# A minibinder for the head-tail adaptor protein

Our target is the head-tail adaptor protein.

Target sequence: MPLKRKRKAQTLADGVADFYRELEGRKTPFGAVVAPRGVDDMDFIARLHFSLESKRERDFDFADQRGFTLAQKIKCHLVPCIDSSCRAVIDGALYSVAYIDEDRPFMYLYLDGGAPLGEVGCDGADS

Starting binder sequence: SAAAIAELERNYTVLLSGMLISYAQDEFEDLPGPPTEEQIQEVFDQAMEEQEEPLYKDGRRAGLSEEEIEALYEKLQELQGEKFEEWLEQQ

Predicted structure:
């Protein structure tokens, strides 16, 4: 299917996402689980090229019903090691994979978050 | 650098393995019998060709020469060919 091949090449050209999985949670001195501070607290899984997908009203409604904020919607090739336990880093911003819509040979990832990684670290820039 | 080449090889191994399985499932699950060698080769070639340009872009960003990237692509074709044949035998 030449159109299929052509569309795949064009639709996965908007960026690169780095996927990570959180290491077992760190705890405070009081035993509470601590969220990861950045990529140093996570294991790298894969780097995938993606295309940005339009966020439609029904996508925002879906996110609201599920209790997450739809920050980004991206299309990647479907690979088995990526699931909703993963984090994604795109252009220095950290996301959670809130939902995966598998549509072989692709997957559509609904990403929550988008906080810049630099804001999670300390201010070592003064040093 | 050898570290950059190893990282790209690992990443593209994960990606290409997933693509080949997905494409094979899409193309072969409705066949009346086993796929022909031509059908298998077509799926393999499609996945490899789709990832050629992305690999070159990623390789250049990692500071690899065009020759290093070409060698990596050829290595991936060889490795993925062997893995794909193994996967097909298990089906």

Every structure and outcome here is predicted by a model rather than measured, so real binding may differ.

## Where two helices meet the target

We begin with Q46H/E50H, in the binder's second helix, and predicted affinity falls sharply. In the starting design, our baseline, Gln46 grazes the target's Arg5 and Glu50 grazes its His77. With histidine at both positions, the model cannot place the binder reliably. Losing an acid near this basic part of the target may hurt, but we cannot separate the two substitutions.

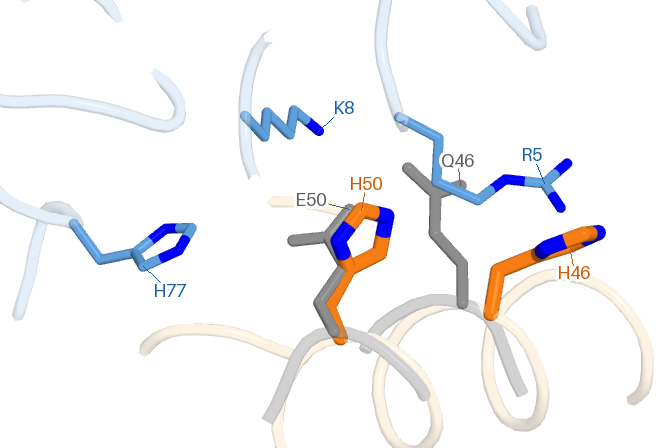
Q46H/E50H is laid onto the baseline pose, with old side chains gray, new ones orange, and the target's Arg5, Lys8 and His77 blue. These views use one predicted model apiece and draw its polar contacts as dashes; a bond that most other predictions lack is treated as absent in the text.

Now take Y12S, in the first helix, which is predicted to destabilize the complex greatly. Tyr12 only brushes the target's His49, yet with serine there the binding arrangement becomes uncertain. So faint a contact does not explain so large an effect.

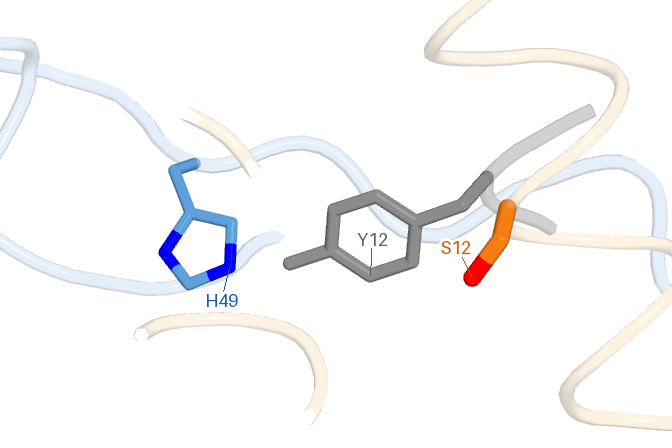
Y12S is shown with the target's His49.

Further along that helix, S22D brings a large predicted loss. Ser22 rests against Arg104 and Pro105 in a target loop, while the aspartate design has no dependable placement. You might expect an acid to suit arginine, but the binder's Asp26 and Glu29 already pair with that one. Perhaps another charge crowds them, or is costly to strip of water in this snug spot.

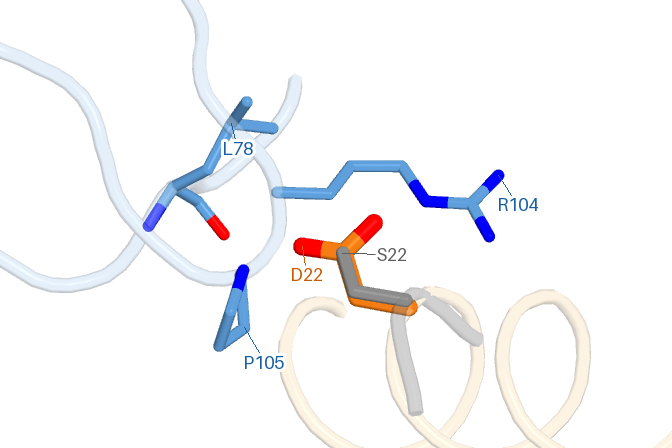
S22D appears beside the target's Leu78, Arg104 and Pro105.

With R61W, in the second helix, the design is far less likely to bind, by the model. Arg61 lightly touches Val16 on a target strand. Tryptophan could in principle cover a valine, but no trustworthy pose emerges. Its rigid bulk may be a poor fit here.

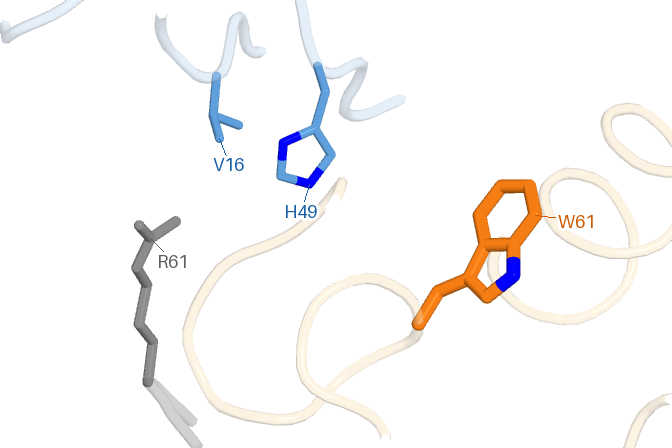
R61W is laid onto the baseline pose near the target's Val16 and His49.

G18Y/Q46H changes both helices and is predicted to diminish binding. Gly18 skims the target loop from Leu78 to Pro80, and Tyr18 settles against that loop's Val79 and Pro80. Binder position 46 trades a faint contact with the target's Arg5 for one with Arg7, and the binder's Gln51 gains a hydrogen bond to the target's His77. These added contacts do not explain the loss, and we cannot assign it to either substitution.

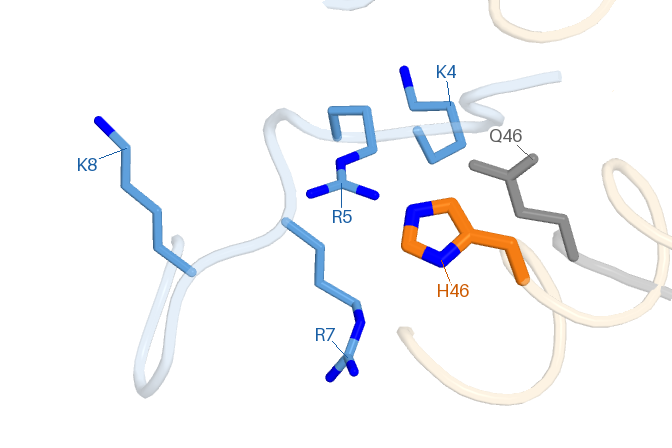
Q46H is shown with the target's Lys4, Arg5, Arg7 and Lys8.

## Around the target's His77

Next comes M19F, in the first helix, and predicted affinity falls. Met19 lies against the target's His77; phenylalanine keeps that contact and also reaches Pro105. But look at the neighbours. The binder's Leu15 moves from the target's His77 to Leu48 and Val79, and its Asp26 loses the salt bridge to the target's Arg104. A stiff ring may force adjustments that flexible methionine avoids.

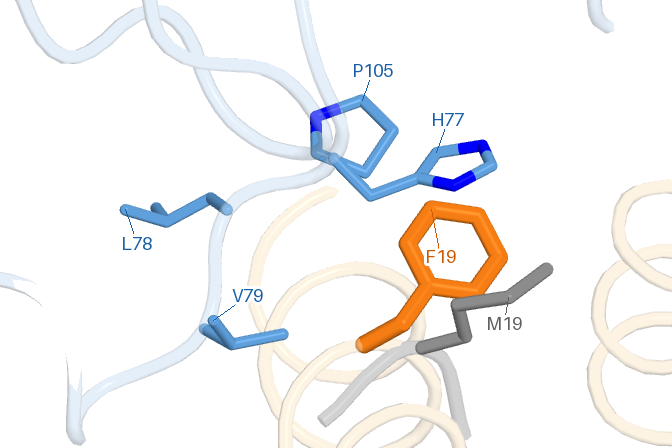
M19F sits among the target's His77, Leu78, Val79 and Pro105.

L15A/D58K is predicted to destabilize the complex severely. In the baseline, Leu15 in the first helix leans on the target's His77, and Asp58 in the second hydrogen-bonds to its His49. Alanine removes most of a hydrophobic side chain, lysine reverses a charge, and the model no longer settles on a pose. Either substitution, or both, could be responsible.

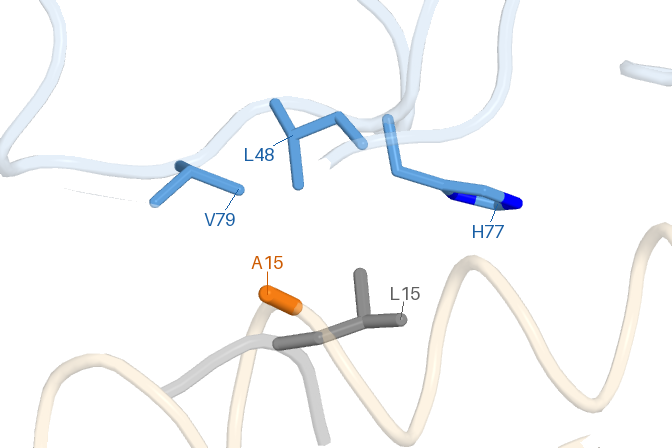
L15A is shown with the target's Leu48, His77 and Val79.

For Q51H, in the second helix, predicted affinity drops steeply. Gln51 makes only glancing contact with the target's His77, and the histidine design cannot be placed with confidence. The contacts leave the reason open. Our baseline is still the starting design.

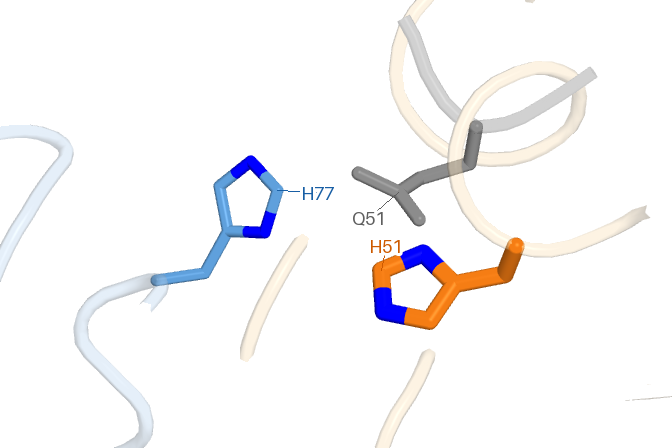
Q51H appears with the target's His77.

## The target's basic N-terminus and its His49

E27D, in the first helix, is predicted to stabilize the complex. Glu27 hardly reaches the target's Lys4, whereas Asp27 forms a salt bridge with its Arg7. The binder's Tyr23 and Gln46 also close around that arginine, with Gln46 adding a hydrogen bond. Notice that the charge is unchanged and the side chain is just one carbon shorter, so the benefit probably comes from where the carboxylate sits. This design becomes the baseline.

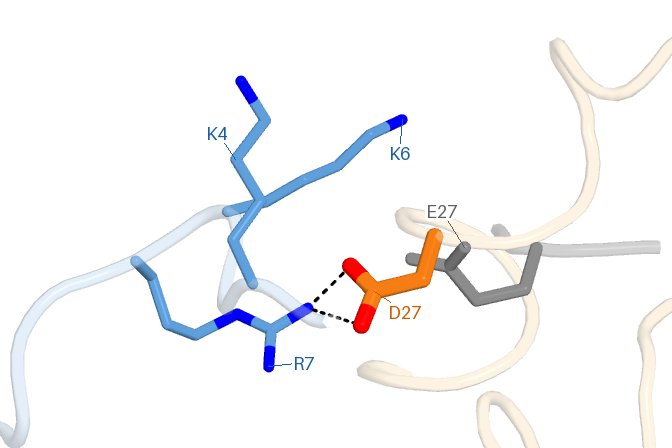
E27D is shown with the target's Lys4, Lys6 and Arg7.

On that baseline, Y12E gives a large predicted loss. Tyrosine's light touch on the target's His49 disappears, and glutamate finds no lasting partner on the target. As with serine, the contacts do not account for the size of the effect.

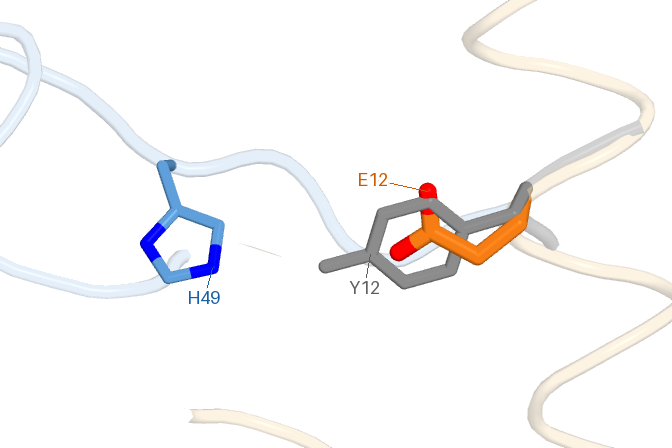
Y12E appears with the target's His49.

E38P, in the second helix, leaves predicted affinity about the same. Neither side chain engages the target consistently, which may be why the change is tolerated. A backbone hydrogen bond appears between the binder's Asp27 and the target's Lys6, without evident benefit. We keep Glu38.

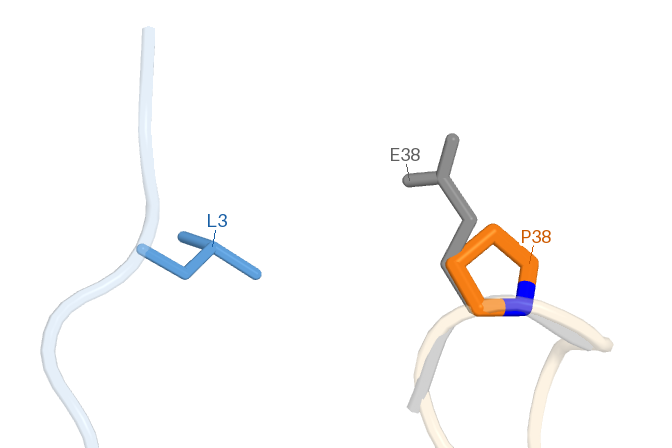
E38P is shown with the target's Leu3.

## The strand around the target's Arg47, and the binder's outer helix

Back in the first helix, L15I is predicted to boost binding. Leucine lies against the target's His77, while isoleucine nestles against Leu48 on a target strand. The two side chains are the same size but branch differently, and isoleucine's shape may fit this hydrophobic partner better. We carry L15I forward along with E27D.

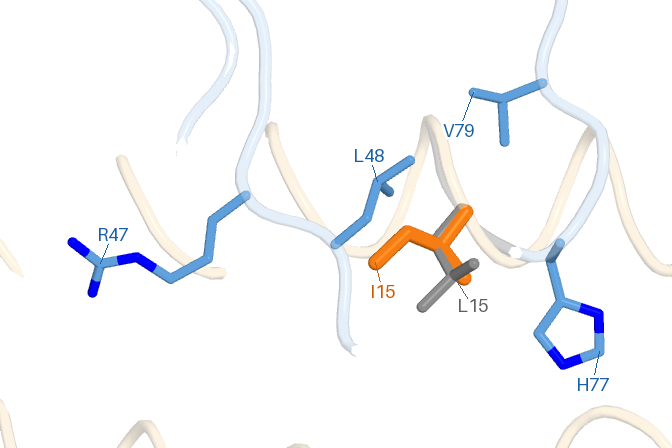
L15I sits among the target's Arg47, Leu48, His77 and Val79.

E89A, in the third helix, makes no appreciable difference to predicted binding. Neither glutamate nor alanine holds a contact with the target, so the interface has little to gain or lose. The baseline stays.

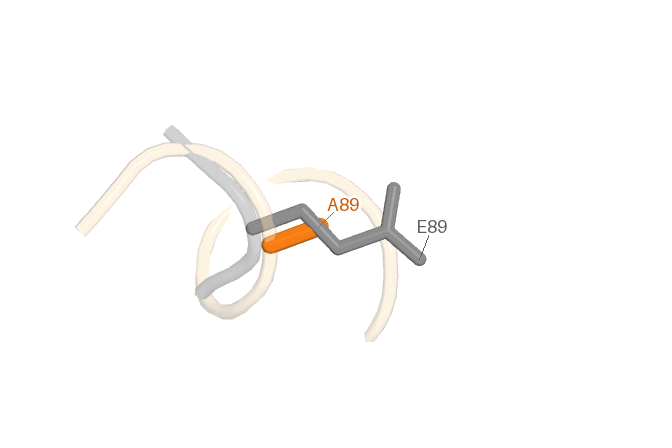
E89A is shown with no target residue close enough to draw.

With R61E/E85L, predicted affinity rises. In the current baseline, Arg61 puts a positive charge close to the target's Arg47, and Glu61 turns that repulsion into a salt bridge. Nearby, the binder's Asp58 now presses against the target's His49, although a backbone hydrogen bond between the binder's Tyr23 and the target's Arg7 is lost. Position 85, in the third helix, has no stable target contact before or after. The charge reversal is the likelier cause, but it is not tested alone. Both substitutions join the baseline.

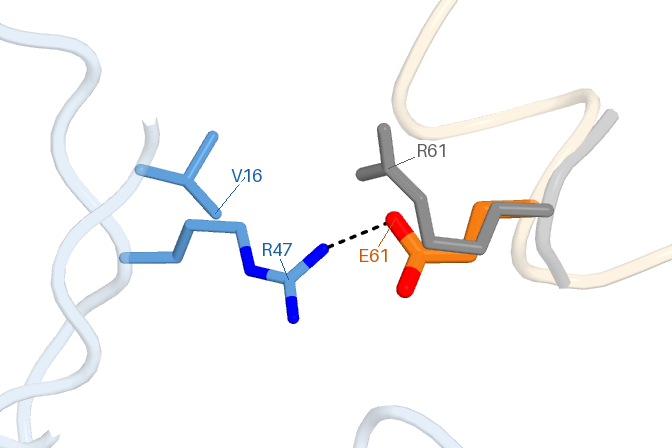
R61E appears beside the target's Val16 and Arg47.

With N11W, in the first helix, the design is about as likely to bind as the baseline, by the model. Asn11 rests on the target's Arg47 and hydrogen-bonds to its backbone. Tryptophan does both and also covers the target's Val16 and His49, while the binder's Tyr12 gains a hydrogen bond to that histidine. In exchange, the binder's Arg10, Ile15 and Pro54 lose their respective contacts with the target's Ile45, Leu48 and His49. The gains and losses appear to cancel, and Asn11 stays.

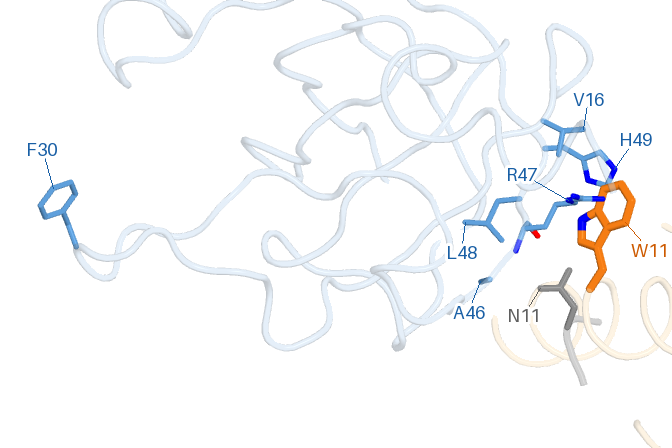
N11W is shown with target residues including Val16, Arg47, Leu48 and His49.

Next door, Y12T leaves predicted affinity essentially unchanged. Threonine gives up tyrosine's slight contact with the target's His49 and makes no steady one of its own. So the aromatic ring is dispensable, at least in this baseline. Serine and glutamate come from earlier baselines, so the difference could lie in the side chain or in a more forgiving interface. We retain Tyr12.

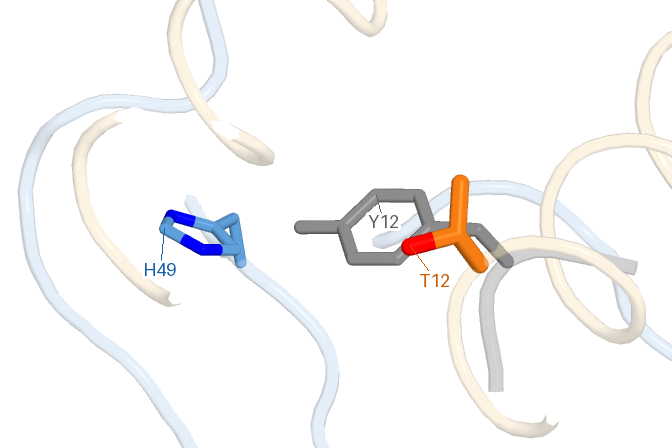
Y12T appears with the target's His49.

## Between the target's His77 and Pro105

M19S/E50D is predicted to diminish binding greatly. In the baseline, Met19 lies on the target's His77, and Glu50 skims its Ala9, Gln10 and His77. Now the binder shifts. Ser19 hydrogen-bonds to the backbone of the target's Leu78, and Asp50 meets the target's His77 through packing and a backbone hydrogen bond. Meanwhile, the binder's Ser22 comes away from the target's Arg104 and Pro105, and its Tyr23 leaves the target's Arg7. The new polar contacts seem a poor trade for that packing, though neither substitution is isolated. The baseline stands.

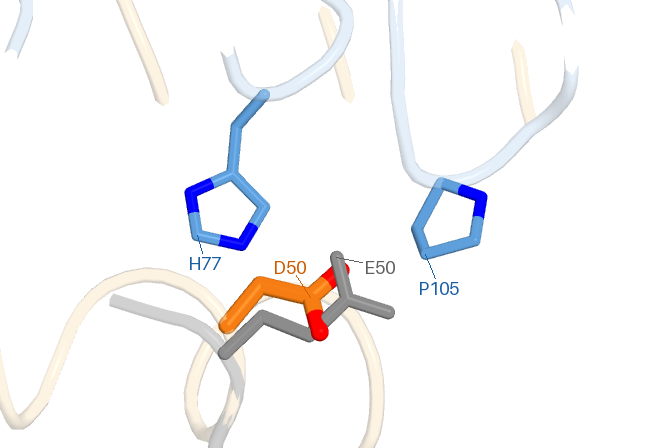
E50D is shown with the target's His77 and Pro105, with the old binder laid onto the new pose.

## What this target wants from a binder

The best design carries L15I/E27D/R61E/E85L. It shows a large predicted gain over the start, and the model is confident of its interface.

Final binder sequence: SAAAIAELERNYTVILSGMLISYAQDDFEDLPGPPTEEQIQEVFDQAMEEQEEPLYKDGREAGLSEEEIEALYEKLQELQGEKFLEWLEQQ

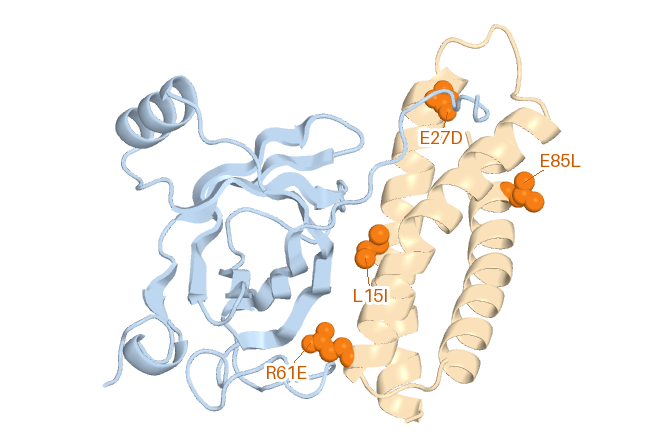
The whole final complex has the target in pale blue and the binder in pale orange, with side chains that differ from the start as orange spheres.

So what do the predictions favor? First, they favor well-placed acids facing the target's arginines. The binder's Asp26 and Glu29 pair with the target's Arg104, Asp27 with Arg7, Glu49 with Arg5, and Asp58 and Glu61 with Arg47. Length matters as well as charge, since aspartate is preferred to glutamate at position 27.

Second, they favor hydrophobic side chains of matching shape along the first helix. The binder's Val14 meets the target's Val79, branched Ile15 meets Leu48, flexible Met19 meets His77, and aromatic Tyr23 meets Arg7 and Pro105. Small, neutral Ser22 on the binder fits against the target's Arg104 and Pro105.

Third, they favor a pose supported by hydrogen bonds. The binder's Arg10 and Asn11 reach the target backbone at Ile45 and Arg47, while its Gln25, Gln46 and Asp58 bond to the target's Arg104, Arg7 and His49, respectively.

On the binder, the predictions argue against aspartate at 22, phenylalanine at 19, histidine at 51, serine or glutamate at 12, and tryptophan or probably a positive charge at 61. Designs that shrink position 15 or 19 also fare badly, though each carries a second substitution. Above all, judge a new contact together with whatever it displaces, because touching more of this target does not reliably raise predicted affinity.